The target is a HEAT repeat domain-containing protein from Pseudomonadota, and the sequence used here may be a single domain of it.

Target sequence: MYYWNKDNFEGLLALAQSFDAQADLKPLASYCRYREQGLRREAFAALEQFLVASRSFDSATARRAAIEILEANSRTSQAHQFLTQPLTARFLLPTLGAWMEEDAEAALPVRWLGLLNRDPALLRRALSMCPDDLPVRKVLIDFALGWADHATHHLDESVFLGSVDEATSAVDLARSYIAKAPDPEALAHLTREVEYFDRLITDWKAYSENPTGDFPEWCAERERNYNYPAKFYYER

The binder is a helical minibinder of 75 residues.

Starting sequence: GRTTEQARRDFQAIIDVLADPIAFDSDELAEAFKSAGRAYLDRLIAKVGAENLTQSDLLYHADWFAPEFLRELNR

This is the structural model for those sequences.
Amino acid sequence: MYYWNKDNFEGLLALAQSFDAQADLKPLASYCRYREQGLRREAFAALEQFLVASRSFDSATARRAAIEILEANSRTSQAHQFLTQPLTARFLLPTLGAWMEEDAEAALPVRWLGLLNRDPALLRRALSMCPDDLPVRKVLIDFALGWADHATHHLDESVFLGSVDEATSAVDLARSYIAKAPDPEALAHLTREVEYFDRLITDWKAYSENPTGDFPEWCAERERNYNYPAKFYYER
Amino acid sequence: GRTTEQARRDFQAIIDVLADPIAFDSDELAEAFKSAGRAYLDRLIAKVGAENLTQSDLLYHADWFAPEFLRELNR
């Protein structure tokens, strides 16, 4: 028996409603409803029905269906694990991959392959094709800040992971993506994260030249206090 | 703190779960993923010490490692 929280049920039912509007997607609507009811066997049969039928889609139908699925999923952030591995591997990725190979000017398959695979090269390409794509821009910013976060994650123990130069470059890259956004003020929270990591890495560089005590104590003596780690605390 | 063997065991359990979708595509890729994860943890232990790795740290580092491994494959 599956346990479903309220948010999962609302997301799955919203997807079912979206897919019912389109004949080619009706088996996915059934899939979502069966999952919401906890009917695992029936859900898998409905998903298989869609995947089998999709083998007969022409290119135009496959591309439209893929985009509808991806857009519906993006609108329903609470749909627990809707993009399952069989749907992704057997339909979405092959459809988008063929589309990108067949039409070098199509931005949509580049964008969605970049998002699905979290592929920075495809995401950069998608952003160059559509500079106002805020979701893609945010993912690239999150990648860059993730490098800085990883590098500084254990500074409460005076351990810097990886290269200081690479972490500095990642912070600078995040700053650049924010500055080039259509509305940089909408990203002010990310600017604050950039400034946090910039200060943190700058202090680590100064500490490293002449270490005295541990890094948190060195910072505290200079009236600088950081949240260790940047995204997580270690309890002691 | 956590011993080296406890850290390995607990991290491997997380990595095994993350490998399930990969194994759907390729058993060889899933085994490469698990092997790379073990190597990643050993490097982390060498720098930080197993006694300083909480369960939250192991989850964090697994979430960091997994997409980096996949990006290397798509290089």
């Amino acid at each position: 028996m599956y346990y479903w929280n309220k948010d999962n049920f609302e997301g799955l039912l919203a997807l079912a409603q979206s897919f019912d509007a389109q004949a080619d997607l009706k088996p996915l609507a059934s899939y979502c409803r069966y999952r919401e009811q906890g009917l695992r066997r029936e859900a898998f049969a409905a998903l298989e029905q869609f995947l089998v039928a999709s083998r007969s889609f022409d290119s135009a139908t496959a591309r439209r269906a893929a985009i509808e699925i991806l857009e519906a999923n993006s609108r329903t952030s609470q749909a627990h694990q809707f993009l399952t591995q069989p749907l992704t591997a057997r339909f979405l990725l092959p459809t988008l991959g063929a589309w990108m190979e067949e039409d070098a000017e199509a931005a949509l398959p580049v964008r969605w392959l970049g998002l699905l695979n979290r592929d920075p090269a495809l995401l950069r390409r998608a952003l160059s094709m559509c500079p106002d794509d805020l979701p893609v821009r945010k993912v690239l910013i999150d990648f860059a800040l993730g490098w800085a976060d990883h590098a500084t994650h254990h500074l409460d123990e005076s351990v810097f992971l990886g290269s200081v130069d690479e972490a500095t470059s990642a912070v600078d890259l995040a700053r650049s993506y924010i500055a080039k956004a259509p509305d940089p003020e909408a990203l002010a929270h990310l600017t604050r994260e950039v400034e946090y990591f910039d200060r943190l890495i700058t202090d680590w560089k100064a500490y490293s030249e002449n270490p005295t005590g541990d890094f948190p104590e060195w910072c505290a003596e200079r009236e600088r206090n950081y949240n260790y780690p940047a995204k997580f605390y270690y309890e002691r | 703190g956590r011993t080296t063997e406890q850290a390995r065991r607990d991290f491997q359990a997380i990595i095994d779960v993350l490998a399930d979708p990969i194994a759907f595509d390729s058993d060889e890729l899933a085994e490469a993923f698990k092997s790379a994860g073990r190597a990643y943890l050993d490097r982390l232990i060498a720098k930080v010490g197993a006694e300083n790795l909480t369960q939250s740290d192991l989850l964090y580092h697994a979430d960091w490692f997994a997409p980096e491994f996949l990006r290397e494959l798509n290089r």

The site centres on a target helix carrying G146, W147, D149, H150, H153 and H154, followed by a loop with E157, V159 and L161. Every structure and every effect on binding described here is computed, not measured.

From binder helix 3, W64 lies against target G146, W147 and H150 and hydrogen-bonds to H150. Binder D57, Y60 and H61 form hydrogen bonds to target H153, D149 and H154, respectively. From binder helix 2, Y40 also bonds to target H150, while L44, K47 and V48 cover target H154 and the loop beyond. Each mutant is made from, and compared with, the best design so far, called the incumbent.

## Mutant 1: P21L

P21L, in binder helix 1, ranks far worse than the starting design. The proline has no steady contact with the target, yet the mutant cannot be placed with confidence. Leucine frees a backbone that proline constrains, but the contacts do not explain the result.

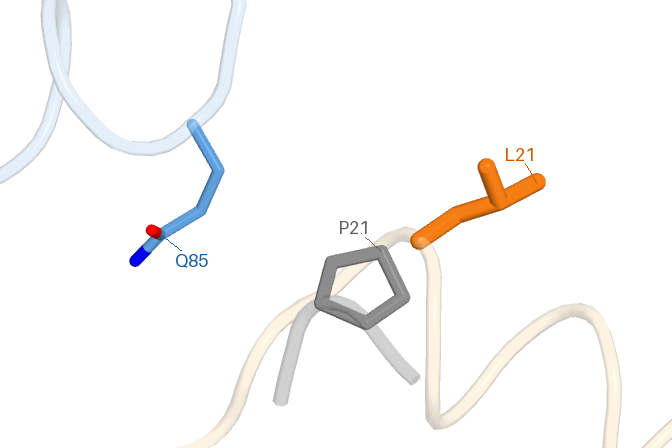
P21L laid onto the earlier pose, with the old side chain in gray, the new one in orange and target Q85 in blue. Here and below, any dashes link polar atoms that lie close in one sampled model; the text follows the consensus of the predictions, so the two can differ.

## Mutant 2: W64N

The helix 3 substitution W64N is predicted to be severely damaging. Tryptophan spans target G146, W147 and H150, and with asparagine no reliable complex emerges. Because glycine has no side chain, G146 probably leaves room for a broad ring. Asparagine can form hydrogen bonds but cannot cover that surface.

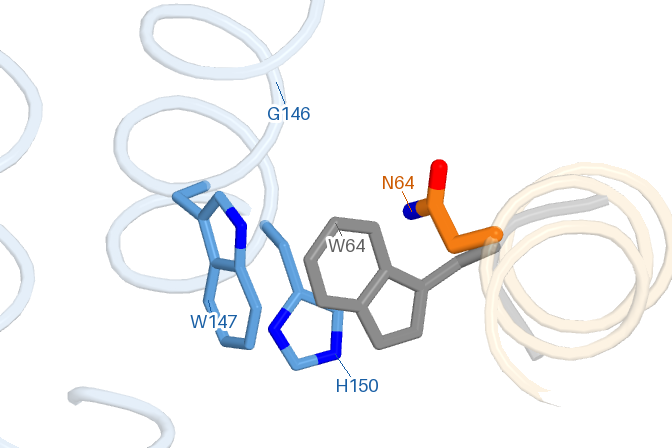
W64N laid onto the earlier pose, beside target G146, W147 and H150.

## Mutant 3: D25G and E68R

Combining D25G, in the loop after helix 1, with E68R in helix 3 gives much lower predicted affinity. Binder D25 only grazes target Q85, E68 has no regular partner, and the mutant's placement is uncertain. A looser loop or the loss of two negative charges could be responsible.

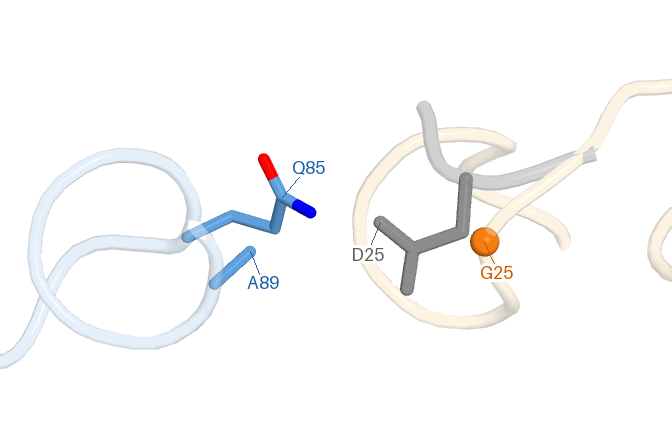
D25G overlaid on the earlier pose, near target Q85 and A89.

## Mutant 4: W64R and R71E

With W64R and R71E, both in helix 3, the binder is predicted to bind far more weakly. No dependable pose remains. Binder R71 hardly reaches target R118, whereas W64 is closely engaged. Flexible, charged arginine is plausibly a poor replacement for the ring, although R71E may also contribute.

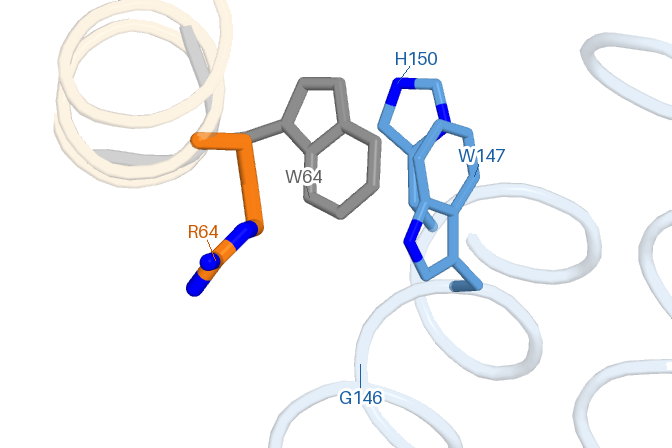
W64R on the earlier pose, with target G146, W147 and H150.

## Mutant 5: W64L and N74G

Another helix 3 pair, W64L and N74G, ranks far worse. Binder N74 has no steady contact to lose, and the mutant finds no clear position on the target. Leucine is hydrophobic but lacks tryptophan's flat face and its ability to bond to target H150. Glycine may also fray the helix end, so the blame cannot be assigned.

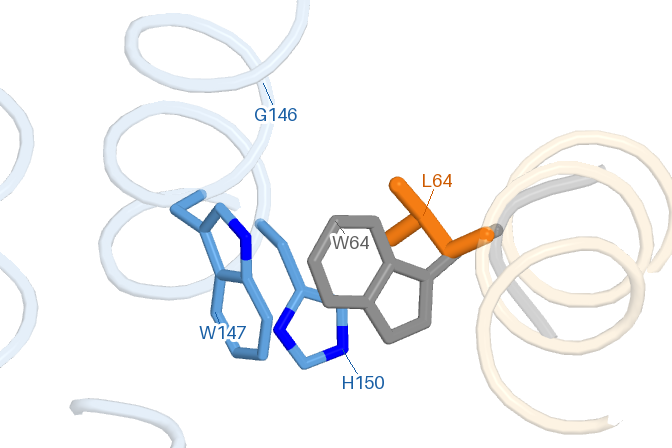
W64L overlaid on the earlier pose, facing target G146, W147 and H150.

## Mutant 6: F24T and V48N

Predicted affinity is much lower with F24T, in the loop after helix 1, and V48N in helix 2. Binder V48 rests against target H154, while F24 has no consistent partner. The mutant's docking is unresolved. Polar asparagine may spoil valine's nonpolar contact, but an effect of F24T cannot be excluded.

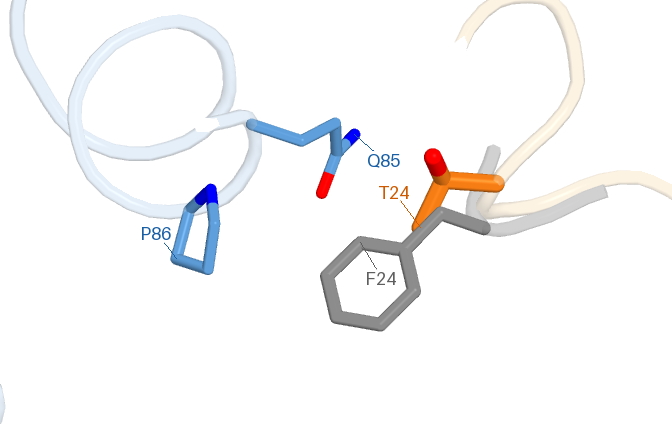
F24T laid onto the earlier pose, near target Q85 and P86.

## Mutant 7: A32S

A32S, in helix 2, ranks better than the starting design and becomes the incumbent. Neither alanine nor serine makes steady contact with the target, so direct contacts do not account for the gain. The added hydroxyl may act indirectly, through the binder's own conformation.

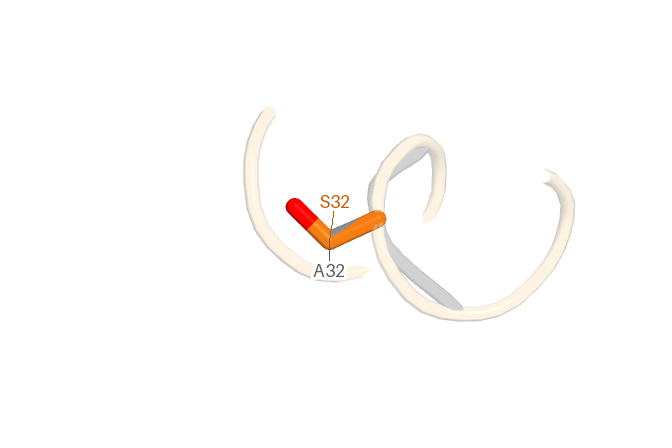
A32S, with the old binder laid onto the new pose and no target residue close enough to draw.

## Mutant 8: A66Q

Adding A66Q to helix 3 of the new incumbent is predicted to be highly damaging. The alanine has no regular target contact, and the glutamine mutant has no trustworthy pose. The larger side chain may crowd its surroundings, though the contacts do not establish this.

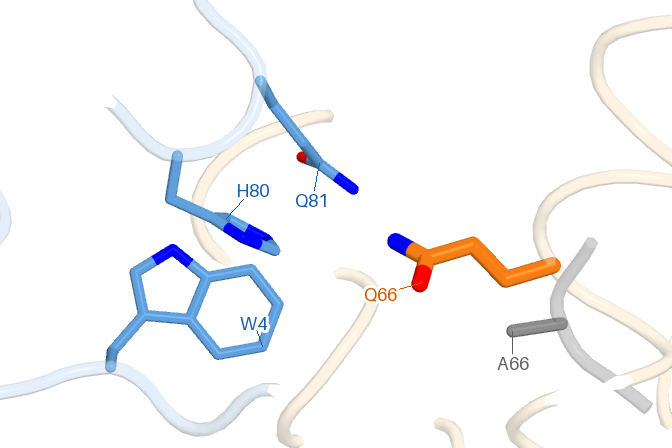
A66Q, with target W4, H80 and Q81.

## Mutant 9: L44V

The helix 2 mutant L44V is predicted to bind much more weakly. In the incumbent, L44 only brushes target H154 and L161, yet with valine the whole placement becomes uncertain. Valine is shorter, branches next to the backbone and suits helices less well, so the cost may lie within the binder.

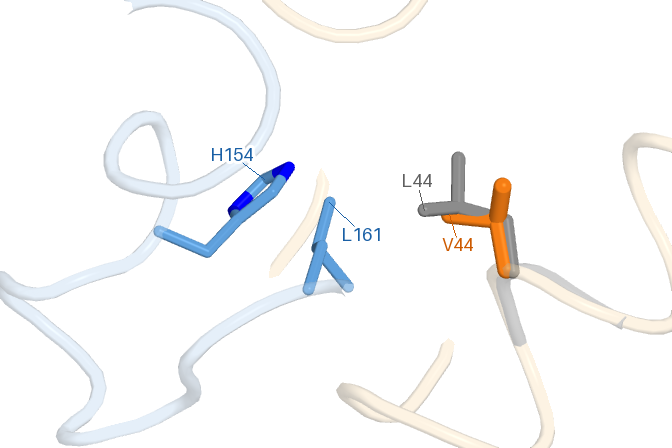
L44V on the earlier pose, beside target H154 and L161.

## Mutant 10: D25E and N74I

Together, the loop substitution D25E and N74I in helix 3 rank far worse. In the incumbent, D25 lies against target T84, and N74 lightly touches target L116 and N117. The mutant yields no convincing complex. Since glutamate keeps the charge, its extra length or the loss of a polar group at 74 may matter.

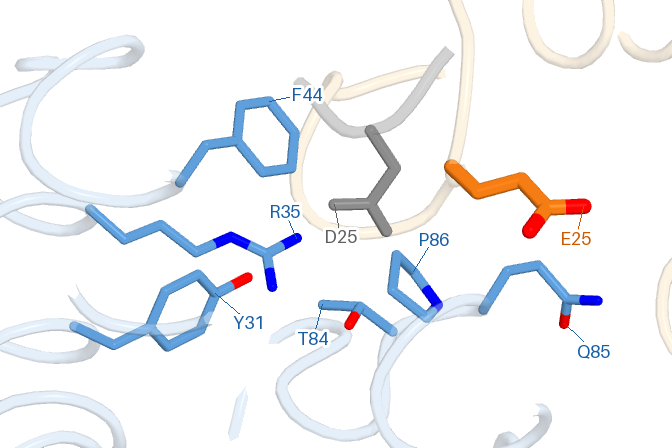
D25E laid onto the earlier pose, among target Y31, R35, F44, T84, Q85 and P86.

## Mutant 11: P21L and K34R

Pairing P21L in helix 1 with K34R in helix 2 gives much higher predicted affinity, and both join A32S in the incumbent. Where proline touches target Q81, leucine reaches both Q81 and Y3, whose aromatic ring suits a nonpolar partner. Neither lysine nor arginine at binder position 34 contacts the target steadily.

The pose also shifts. Binder D20 gains a salt bridge to target R40, binder I22 forms a backbone-to-backbone hydrogen bond with target Q85, and binder A23 meets target F44. In exchange, binder A23 and F24 lose their backbone hydrogen bonds to target R40, and F24 leaves target R35.

It is tempting to credit leucine, but P21L alone ranks far worse in the starting design. Its effect apparently depends on S32, R34 or both, and no mutant isolates K34R.

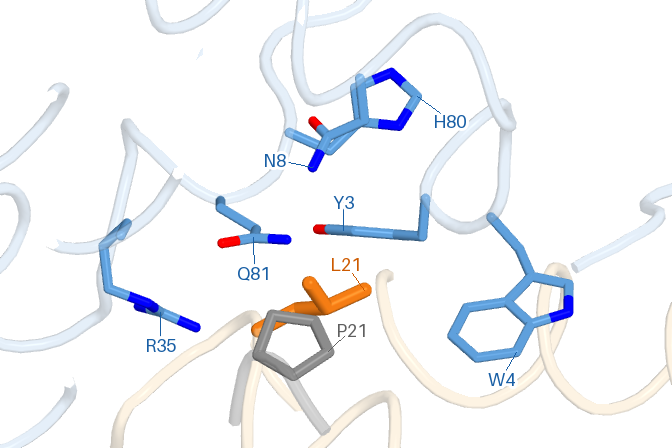
P21L, with target Y3, W4, N8, R35, H80 and Q81.

## Mutant 12: D25G and P67N

The loop substitution D25G, with P67N in helix 3, is predicted to be strongly damaging. In the incumbent, D25 makes a salt bridge to target R90, a backbone hydrogen bond to Q85 and contact with P86. Glycine merely skims target R40 and F44. Binder I22 also loses its bond to target Q85, and binder A23 leaves target F44 and T84.

Asparagine at 67 still touches target R118, as proline does. This pattern suggests that the aspartate anchors the loop, although P67N is not tested separately.

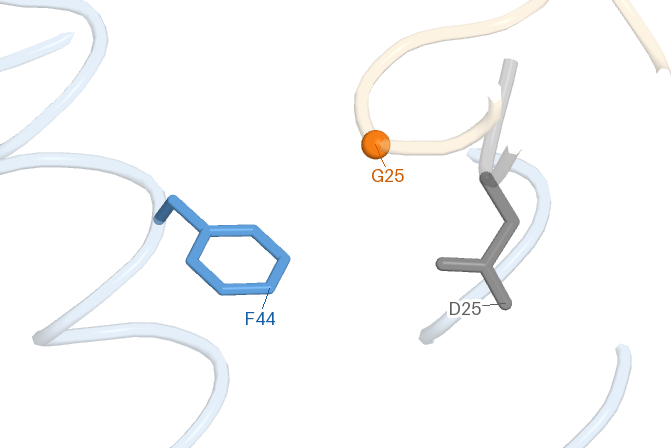
D25G near target F44, with the old binder laid onto the new pose.

## Mutant 13: D63E

D63E, in helix 3, ranks far worse. Aspartate sits against target M1, whereas glutamate holds no steady contact. Binder D20 loses its salt bridge to target R40, L21 its contact with target Q81, and I22 its bond to target Q85. Binder F24 instead settles against target R35, R40 and A43. One extra methylene seems enough to rearrange this part of the interface.

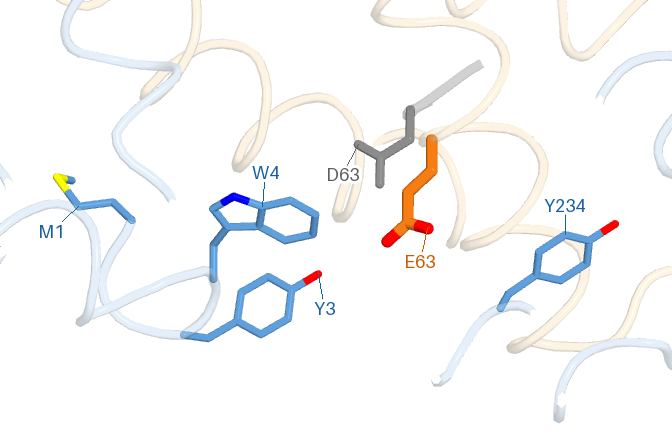
D63E, with target M1, Y3, W4 and Y234.

## Mutant 14: L21A and W64Y

The mutant carrying L21A in helix 1 and W64Y in helix 3 is predicted to bind far more weakly. It cannot be positioned reliably. Alanine is probably too short to span target Y3 and Q81, and tyrosine may not reproduce tryptophan's fit over target G146, W147 and H150. Either change could explain the loss.

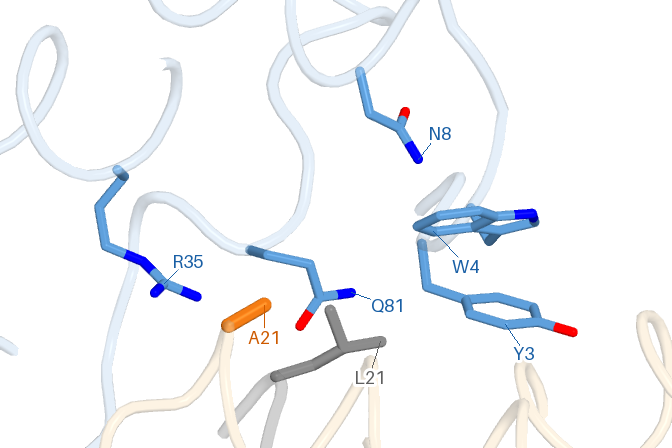
L21A, with target Y3, W4, N8, R35 and Q81.

## Mutant 15: N52H

N52H, in the loop between helices 2 and 3, is predicted to be tolerated, ranking about level with the incumbent. Both polar side chains lie against target E157, apparently doing the same job. The substitution is not carried forward.

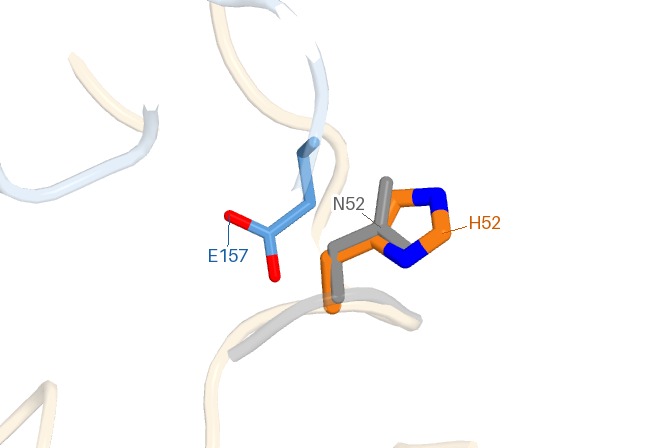
N52H beside target E157.

## The final design

The best design carries P21L, A32S and K34R. It ranks far better than the start, and its interface is predicted with confidence.

Final sequence: GRTTEQARRDFQAIIDVLADLIAFDSDELAESFRSAGRAYLDRLIAKVGAENLTQSDLLYHADWFAPEFLRELNR

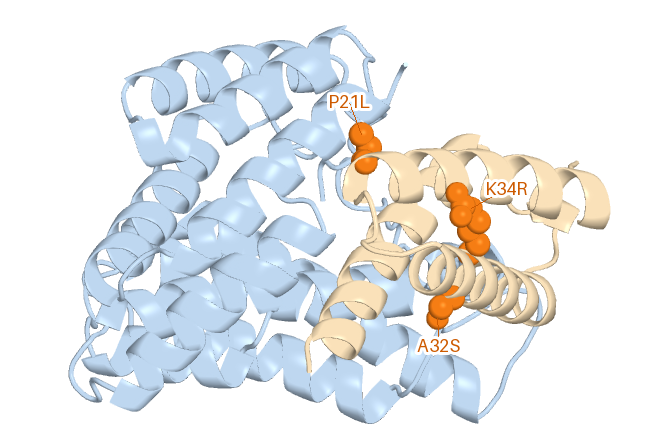
The whole final complex, with the target in pale blue, the binder in pale orange and the side chains that differ from the start as orange spheres.

## What this target wants

The predictions favor a binder that covers the target's histidine-rich helix with aromatic and hydrogen-bonding side chains. Tryptophan at binder position 64 has the clearest support: every mutant replacing it ranks far worse, although only asparagine is tested alone. Binder Y40, D57, Y60 and H61 supply the surrounding hydrogen bonds but are never varied, and nonpolar V48 meets target H154.

They also favor a second patch, formed by binder residues 20 to 25. Aspartates at 20 and 25 pair with target R40 and R90, the backbone at 22 bonds to target Q85, and leucine at 21, in the company of S32 and R34, reaches target Y3.

The changes to avoid include seemingly mild ones: shortening binder L44 to valine, lengthening D63 to glutamate and enlarging A66 to glutamine. Replacing D25 is also disfavored, though only paired substitutions test it. Position 52 accepts either asparagine or histidine, but elsewhere the predictions favor caution even where a side chain makes little contact with the target.